# Fitting a nanobody to a bacterial HPr domain

How do you cover an oily patch of protein while also accommodating the polar groups around it? That is the problem posed by this bacterial HPr domain-containing protein. Its helices expose leucine, isoleucine and methionine, with arginine, tyrosine and loop backbone close by. Burying hydrocarbon is generally favorable, but a polar group stripped of water needs a new partner.

The target sequence: MVKEIMLHSAEDLRQFMYLAMQSVEDIGVHTVEGKIADAKSILGLMALDYNKPVRVVTEDPHFLKQIDRWAE

The starting binder, a nanobody (VHH): QVQLVESGGGMVQPGGSLRLSCAASGFTVGDYLMAWVRRAPGKGPEWVSTIDEDTDDTYYADSVKGRFTISRDNAKNTLYLQMNSLKPEDTALYYCARFDIRDSEGGPSFRIYWGQGTQVTVSS

The two are predicted to dock like this:
């Protein structure tokens, strides 16, 4: 399952990270330039650019609903 | 000035335990998102554990869940990592890190402060 989101602020990114850490499912984040990160890894998230929307890939339907506030 | 000094590393046999310490200065550990990160020989850095600055909620990489415990002592301004049931694959240089998430020109980004690390070696 895939959802495209835009994280506009430091607060958005912090909240996204905490939500991802609470999920029991794997949560992938893909950028348009082809980088892929585990959303539960702070180091993975740090390596991404957030100047454009990112694609969130997961099988957790609850998490996908939680991130709707950032959906594009 | 932000400073982080890790200690408590050493050599242990498989199944052994160690407790790592991270003495912080220039800031209060309870006010910031703190983490342990490790770098194994020939590999890139790997996130190990995080403790939330507000709720004291703790999070762990799957590879260490149930074996490692992150904690802090605000009175001593020190972060800890209790490592139990150690395995050879836990061999790494362990870093204490403070993560700041900041607004920047290209959107949100991370600022990281690292210590020099403390070596943990698990072998017979």
């Amino acid at each position: 399952m895939v959802k495209e989101i835009m994280l506009h602020s430091a607060e958005d990114l912090r909240q996204f990270m905490y939500l991802a850490m609470q999920s029991v499912e794997d949560i992938g984040v893909h950028t348009v330039e082809g980088k892929i990160a585990d959303a539960k890894s702070i180091l993975g998230l740090m390596a991404l650019d957030y100047n454009k929307p990112v694609r969130v890939v997961t099988e957790d339907p609850h998490f996908l609903k939680q991130i709707d506030r950032w959906a594009e | 000035q932000v400073q982080l000094v890790e200690s408590g590393g050493g050599m242990v046999q498989p199944g052994g335990s160690l407790r790592l310490s991270c003495a912080a200065s220039g800031f209060t550990v309870g006010d910031y998102l703190m983490a342990w990160v490790r770098r194994a020989p020939g590999k890139g850095p790997e996130w190990v554990s995080t403790i939330d600055e507000d709720t004291d909620d703790t999070y762990y990489a799957d590879s260490v869940k149930g074996r490692f415990t992150i904690s802090r002592d605000n009175a001593k301004n020190t972060l800890y990592l209790q490592m139990n049931s150690l395995k050879p694959e836990d061999t790494a240089l362990y870093y204490c890190a403070r993560f700041d998430i900041r607004d920047s020109e290209g959107g949100p980004s991370f600022r990281i402060y690292w210590g020099q690390g403390t070596q943990v070696t698990v072998s017979s």

All structures and binding changes here are computed predictions, unconfirmed by measurement. Numbering runs sequentially along each chain, without an antibody scheme, and CDR1, CDR2 and CDR3 are the nanobody's variable loops. Each step makes substitutions in the reference, the best design so far.

## The loops along the target's Ala10 to Met21 helix

What does I101M do, swapping a branched CDR3 side chain for a flexible one?

Result: It scores below the reference. Binder Ile101 rests against target Ala10, Leu13 and Arg14, whereas the methionine variant cannot be placed reliably. Both residues are hydrophobic, so isoleucine's compact shape may be what counts.

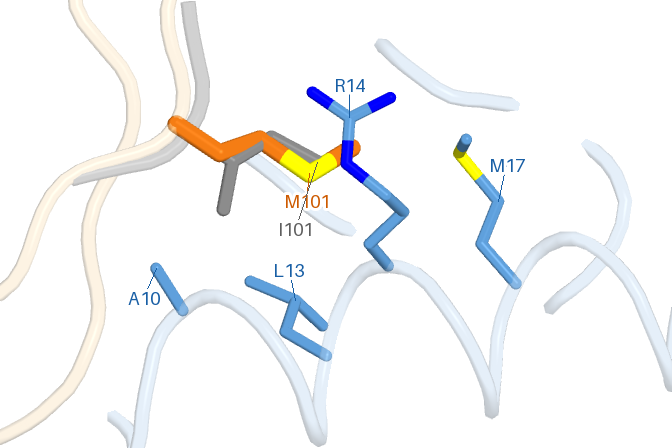
I101M beside target Ala10, Leu13, Arg14 and Met17, with the old side chain gray, the new one orange and target residues blue. Dashes in these pictures mark polar contacts in a single prediction; the text goes by what most predictions agree on, which may be fewer bonds.

How does R102I fare, removing a positive charge next door?

Result: It outperforms the reference in silico and is carried forward. Arginine and isoleucine both merely graze target Ala10, so the contacts do not explain the gain.

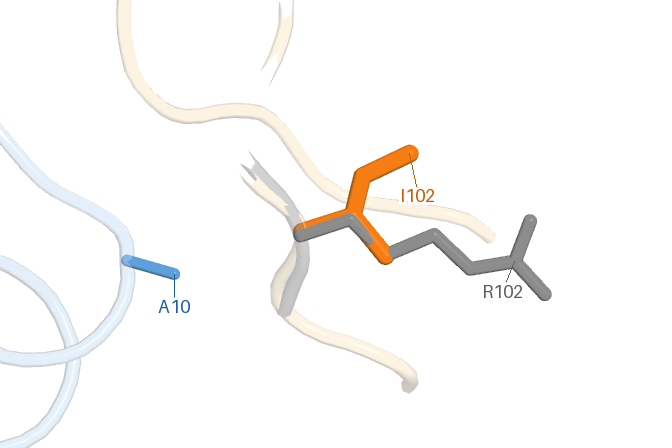
R102I near target Ala10.

What about pairing D52I in CDR2 with F99L in CDR3?

Result: The pair scores about level with the reference and is not kept. Binder Ile52 still touches target Tyr18 but cannot make aspartate's hydrogen bond to it. Binder Leu99 keeps target Ile42 and gives up Leu43. Elsewhere, binder Thr50 gains target Met21 and Ile42, while binder Phe110 loses Ile42. The gains and losses may cancel.

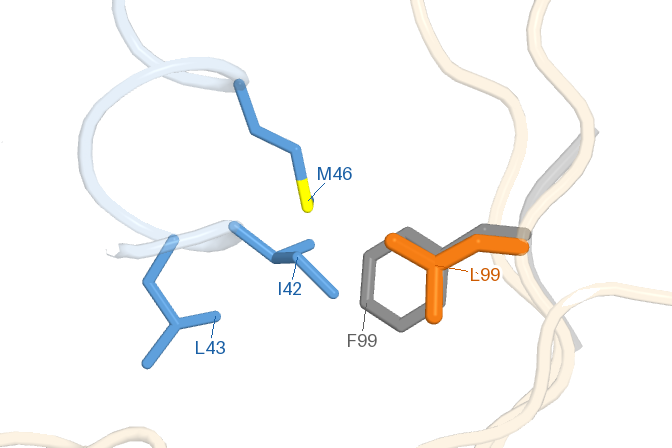
F99L with target Ile42, Leu43 and Met46.

What happens when I101Y puts an aromatic ring into CDR3?

Result: The variant scores far below the reference. Tyrosine meets the same target residues as the reference's isoleucine: Ala10, Leu13, Arg14 and Met17. Those partners alone cannot account for the drop, though together with I101M it suggests a preference for a short, branched side chain.

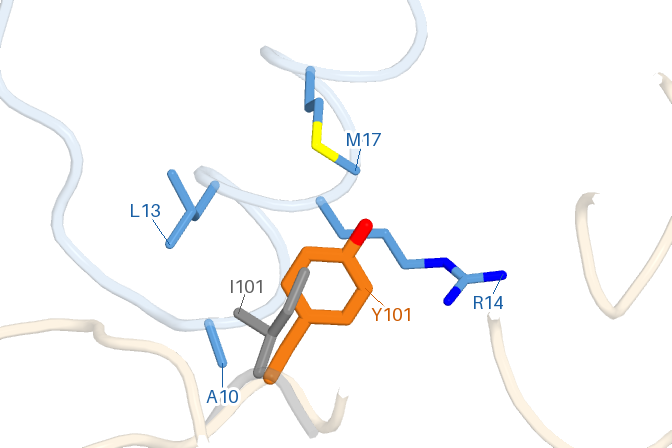
I101Y against target Ala10, Leu13, Arg14 and Met17.

How does D103Y compare, exchanging a small CDR3 acid for a large ring?

Result: It underperforms by a wide margin in silico. Binder Asp103 touches target Ala10 and hydrogen-bonds to its backbone, while Tyr103 lies against target Ser9 instead. Among other shifts, binder Pro108 trades target Leu7 for Ala10. A carboxylate is a good partner for a backbone NH, and that bond probably helps position the loop.

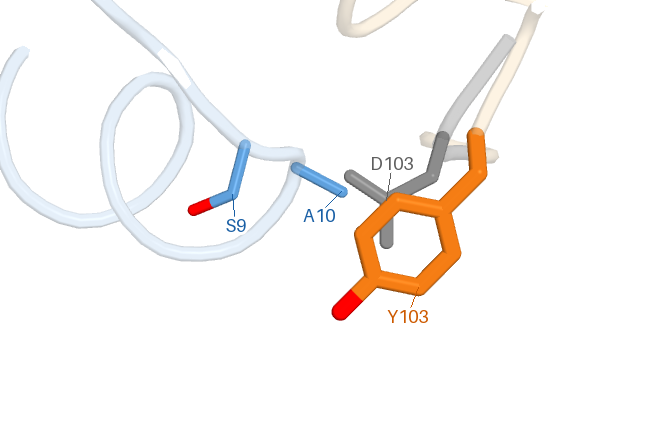
D103Y beside target Ser9 and Ala10.

What does L33W bring by adding bulk to CDR1?

Result: This design scores below the reference. Binder Leu33 touches target Met17, Tyr18 and Ile42; tryptophan keeps only Tyr18 and adds Met21. The salt bridge from binder Glu53 to target Arg14 also disappears, suggesting that the large indole disturbs its neighbors.

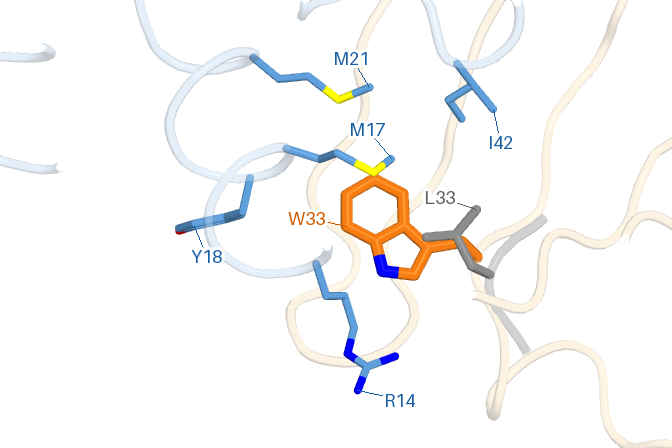
L33W among target Arg14, Met17, Tyr18, Met21 and Ile42.

## Around the target's Leu13, Ile42 and Leu43

What is the effect of F99Y, which adds a hydroxyl to a CDR3 ring?

Result: It underperforms the reference in silico. Binder Phe99 spans target Ile42 and Leu43, but tyrosine reaches only Ile42. The earlier pair containing F99L also lost Leu43 and stayed level, so the cost here may come from bringing a polar group into oily surroundings.

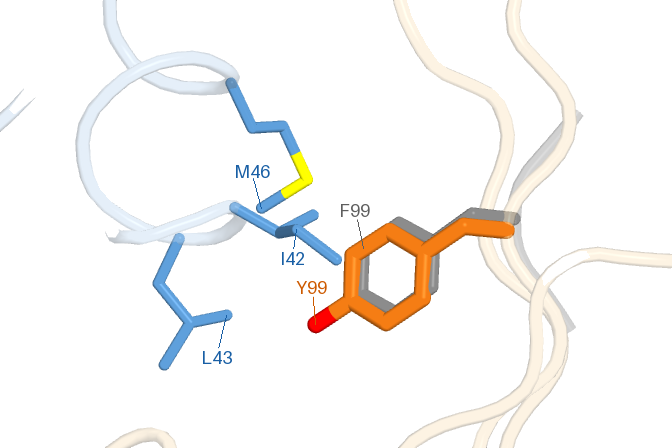
F99Y with target Ile42, Leu43 and Met46.

Where does F110N land, with a small amide replacing another CDR3 ring?

Result: It scores far below the reference. Binder Phe110 bridges target Leu13, Ile42, Leu45 and Met46, and the asparagine variant yields no dependable model of the complex. A short polar side chain probably covers this hydrophobic cluster poorly.

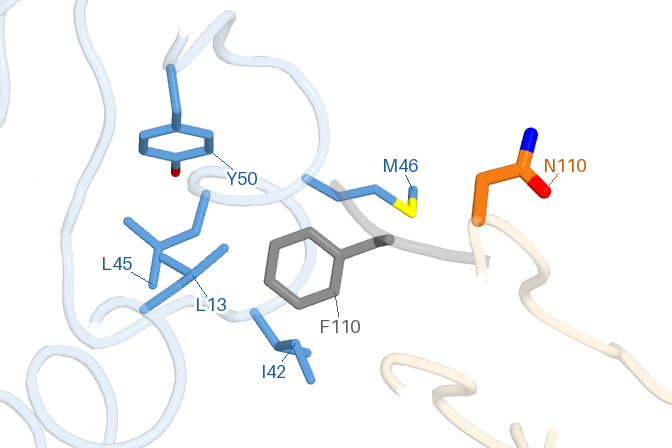
F110N laid onto the earlier design's pose, near target Leu13, Ile42, Leu45 and Met46.

And F110L, with an aliphatic side chain at the same position?

Result: Leucine also underperforms heavily in silico. It retains target Leu13, Ile42 and Met46 but no longer reaches Leu45. Hydrophobicity alone seems insufficient, and how the side chain fills the space may matter too.

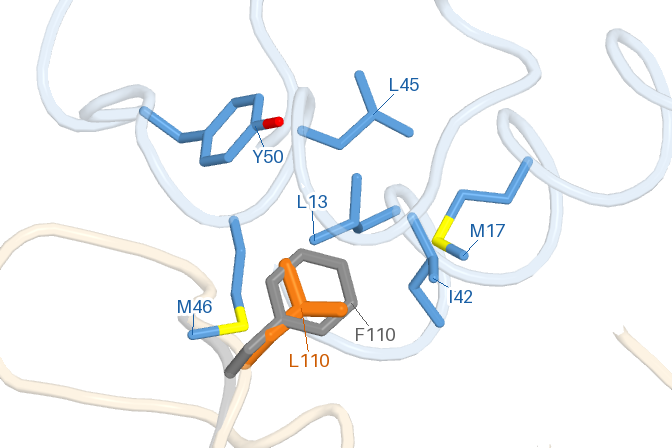
F110L facing target Leu13, Ile42, Leu45 and Met46.

What follows from combining Y59K in CDR2 with P108H in CDR3?

Result: The combination scores far below the reference. Beforehand, binder Tyr59 covers target Met21, and binder Pro108 nestles among target Leu7, Ser9, Leu13 and Tyr50. The variant's placement is uncertain. Both substitutions bring polar groups to largely nonpolar partners, and either could be responsible.

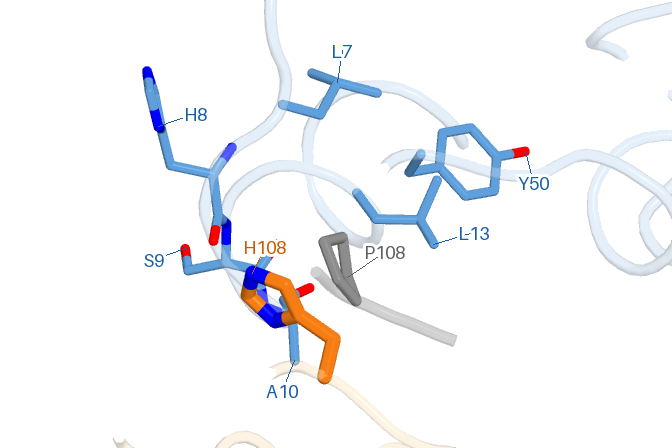
P108H laid onto the earlier design's pose, near target Leu7, Ser9, Leu13 and Tyr50.

How do F99V and F110Y perform together in CDR3?

Result: They underperform the reference in silico. Binder Tyr110 keeps phenylalanine's partners and adds target Met17, but target Leu43 loses touch with both binder position 99 and framework Val37. Either the thinner coverage or the new hydroxyl could be costly.

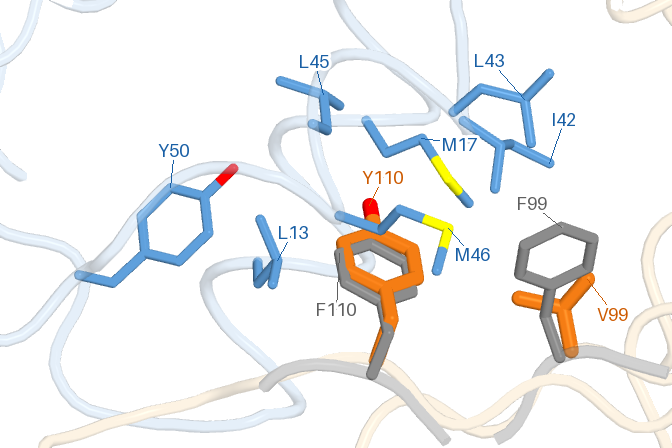
F99V and F110Y with target Leu13, Met17, Ile42, Leu43, Leu45 and Met46.

What about placing two leucines in CDR3, through P108L and F110L?

Result: This pair scores far below the reference. The binder's proline and phenylalanine both meet target Leu13, but the model is too uncertain to assign contacts to their replacements. F110L causes a large drop alone, so the share due to P108L is unknown.

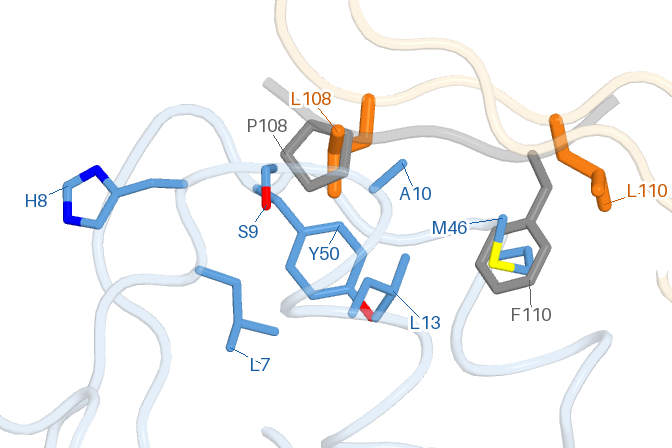
P108L and F110L near target Leu7, Leu13, Met46 and Tyr50.

What happens with D52S in CDR2 alongside F110I in CDR3?

Result: The pair scores above the reference, and both substitutions are carried forward. Binder Ser52 stays against target Tyr18 without the hydrogen bond. Binder Ile110 keeps target Leu13, Ile42, Met46 and the Leu45 that leucine missed. Meanwhile, binder Thr50 gains target Met21, and binder Trp47 loses target Ile42. Isoleucine branches closer to the backbone than leucine, which may suit this cluster, but neither substitution can be credited alone.

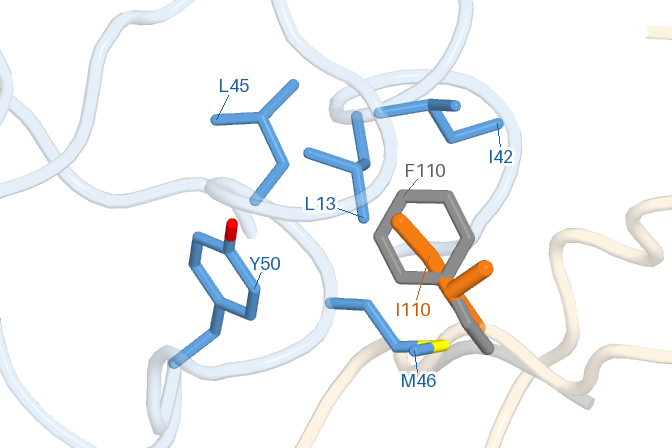
F110I facing target Leu13, Ile42, Leu45 and Met46.

## CDR3 from the target's loops to Met46

What does G106L do, giving a CDR3 glycine position a side chain?

Result: It scores about the same as the reference, so glycine stays. Both residues hydrogen-bond to target Asn51, backbone to backbone. That interaction needs no side chain, which plausibly explains the tolerance.

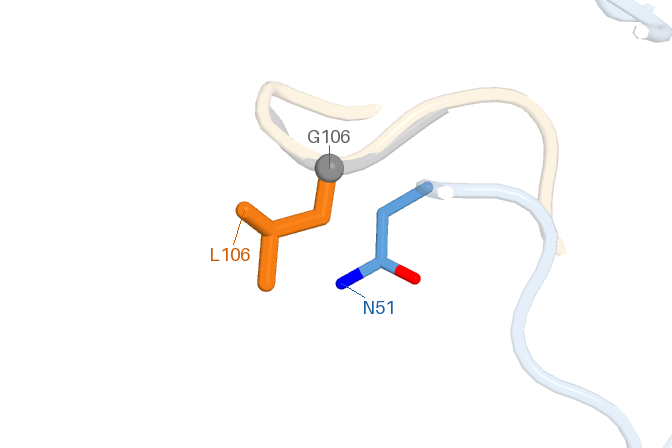
G106L beside target Asn51.

How does P108R fare, with a long, charged side chain in CDR3?

Result: It underperforms sharply in silico. Binder Pro108 sits by target Leu7, Leu13 and Tyr50, while the arginine variant has no trustworthy placement. Proline may supply both a compact nonpolar surface and a constrained backbone, neither of which arginine offers.

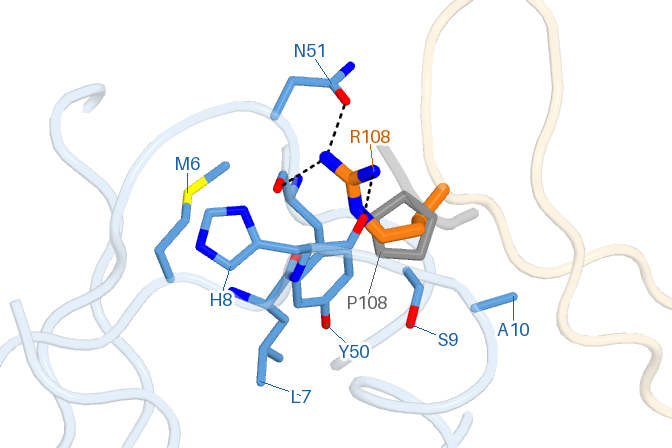
P108R near target Leu7, His8, Ser9, Tyr50 and Asn51.

What comes of E53D in CDR2 together with P108K in CDR3?

Result: The variant scores far below the reference, and its contacts cannot be read with confidence. In the reference, binder Glu53 forms a salt bridge with target Arg14 and a hydrogen bond with Tyr18. Aspartate may be too short for these, or lysine may share arginine's apparent difficulty in replacing binder Pro108.

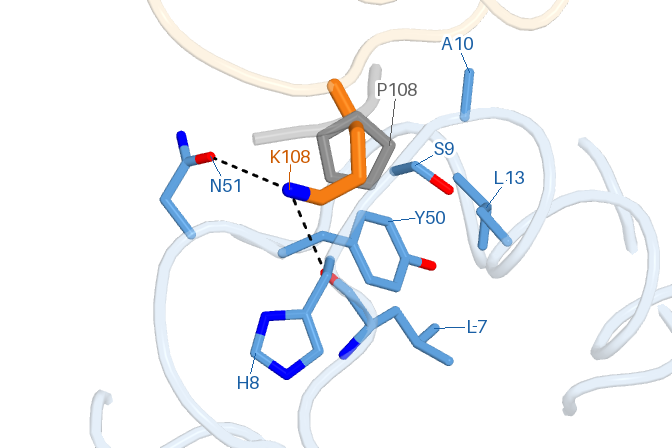
P108K near target Leu7, Ser9, Leu13 and Tyr50.

What is the effect of I112S, making a residue near the end of CDR3 small and polar?

Result: It outperforms the reference in silico and is kept. Like isoleucine, serine touches target Met46. Binder Phe99 now reaches Met46 too, and framework Pro45 meets target Leu43. The smaller side chain may let its neighbors settle closer.

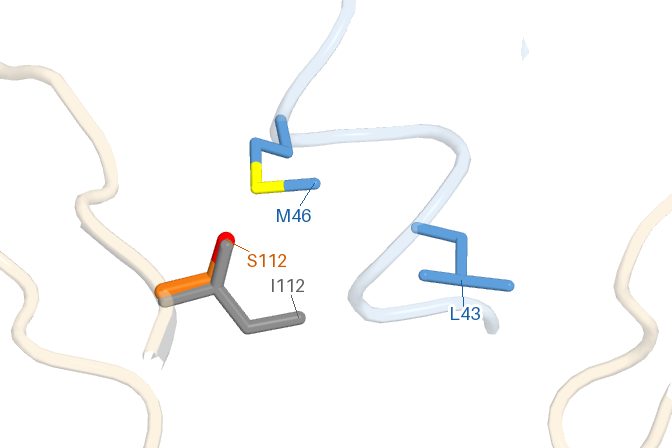
I112S beside target Leu43 and Met46.

## The assembled interface

The best design carries D52S, R102I, F110I and I112S. It scores far above the start, and its interface is predicted with confidence.

Its sequence: QVQLVESGGGMVQPGGSLRLSCAASGFTVGDYLMAWVRRAPGKGPEWVSTISEDTDDTYYADSVKGRFTISRDNAKNTLYLQMNSLKPEDTALYYCARFDIIDSEGGPSIRSYWGQGTQVTVSS

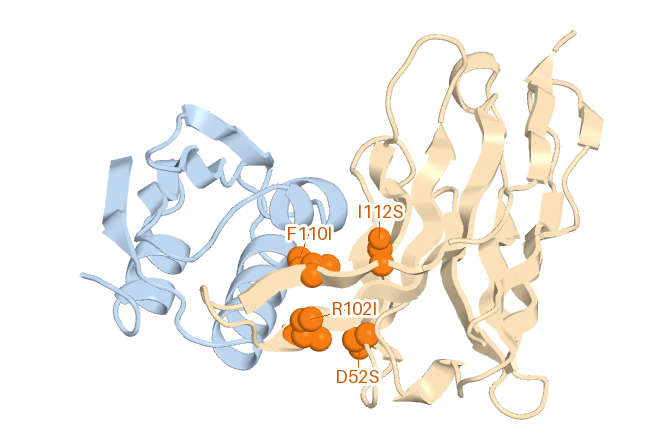
The final complex, with the target pale blue, the binder pale orange and side chains that differ from the start as orange spheres.

## What this target wants from a binder

The predictions favor closely fitted hydrophobic side chains in CDR3. Binder Ile101 lies along the target helix at Leu13 and Met17, Pro108 tucks beside target Leu7 and Tyr50, and Phe99 covers target Ile42, Leu43 and Met46. Binder position 110 does best with a nonpolar residue that reaches target Leu45: phenylalanine, or isoleucine as tested with Ser52. Framework Val37, Pro45, Trp47 and Trp114 surround target Leu43, although no step varies them.

Among the polar contacts, the models favor keeping binder Asp103 on the backbone of target Ala10, and the best design retains Glu53 against target Arg14 and Tyr18. Serine is preferred to isoleucine at binder position 112, and isoleucine to arginine at 102.

The predictions argue against extra bulk at binder positions 33, 101 and 103, a hydroxyl on the ring at 99, and asparagine or leucine at 110. Every variant lacking Pro108 scores far lower, though only arginine is tested alone. Even on this oily surface, the favored side chain is the one whose shape fits.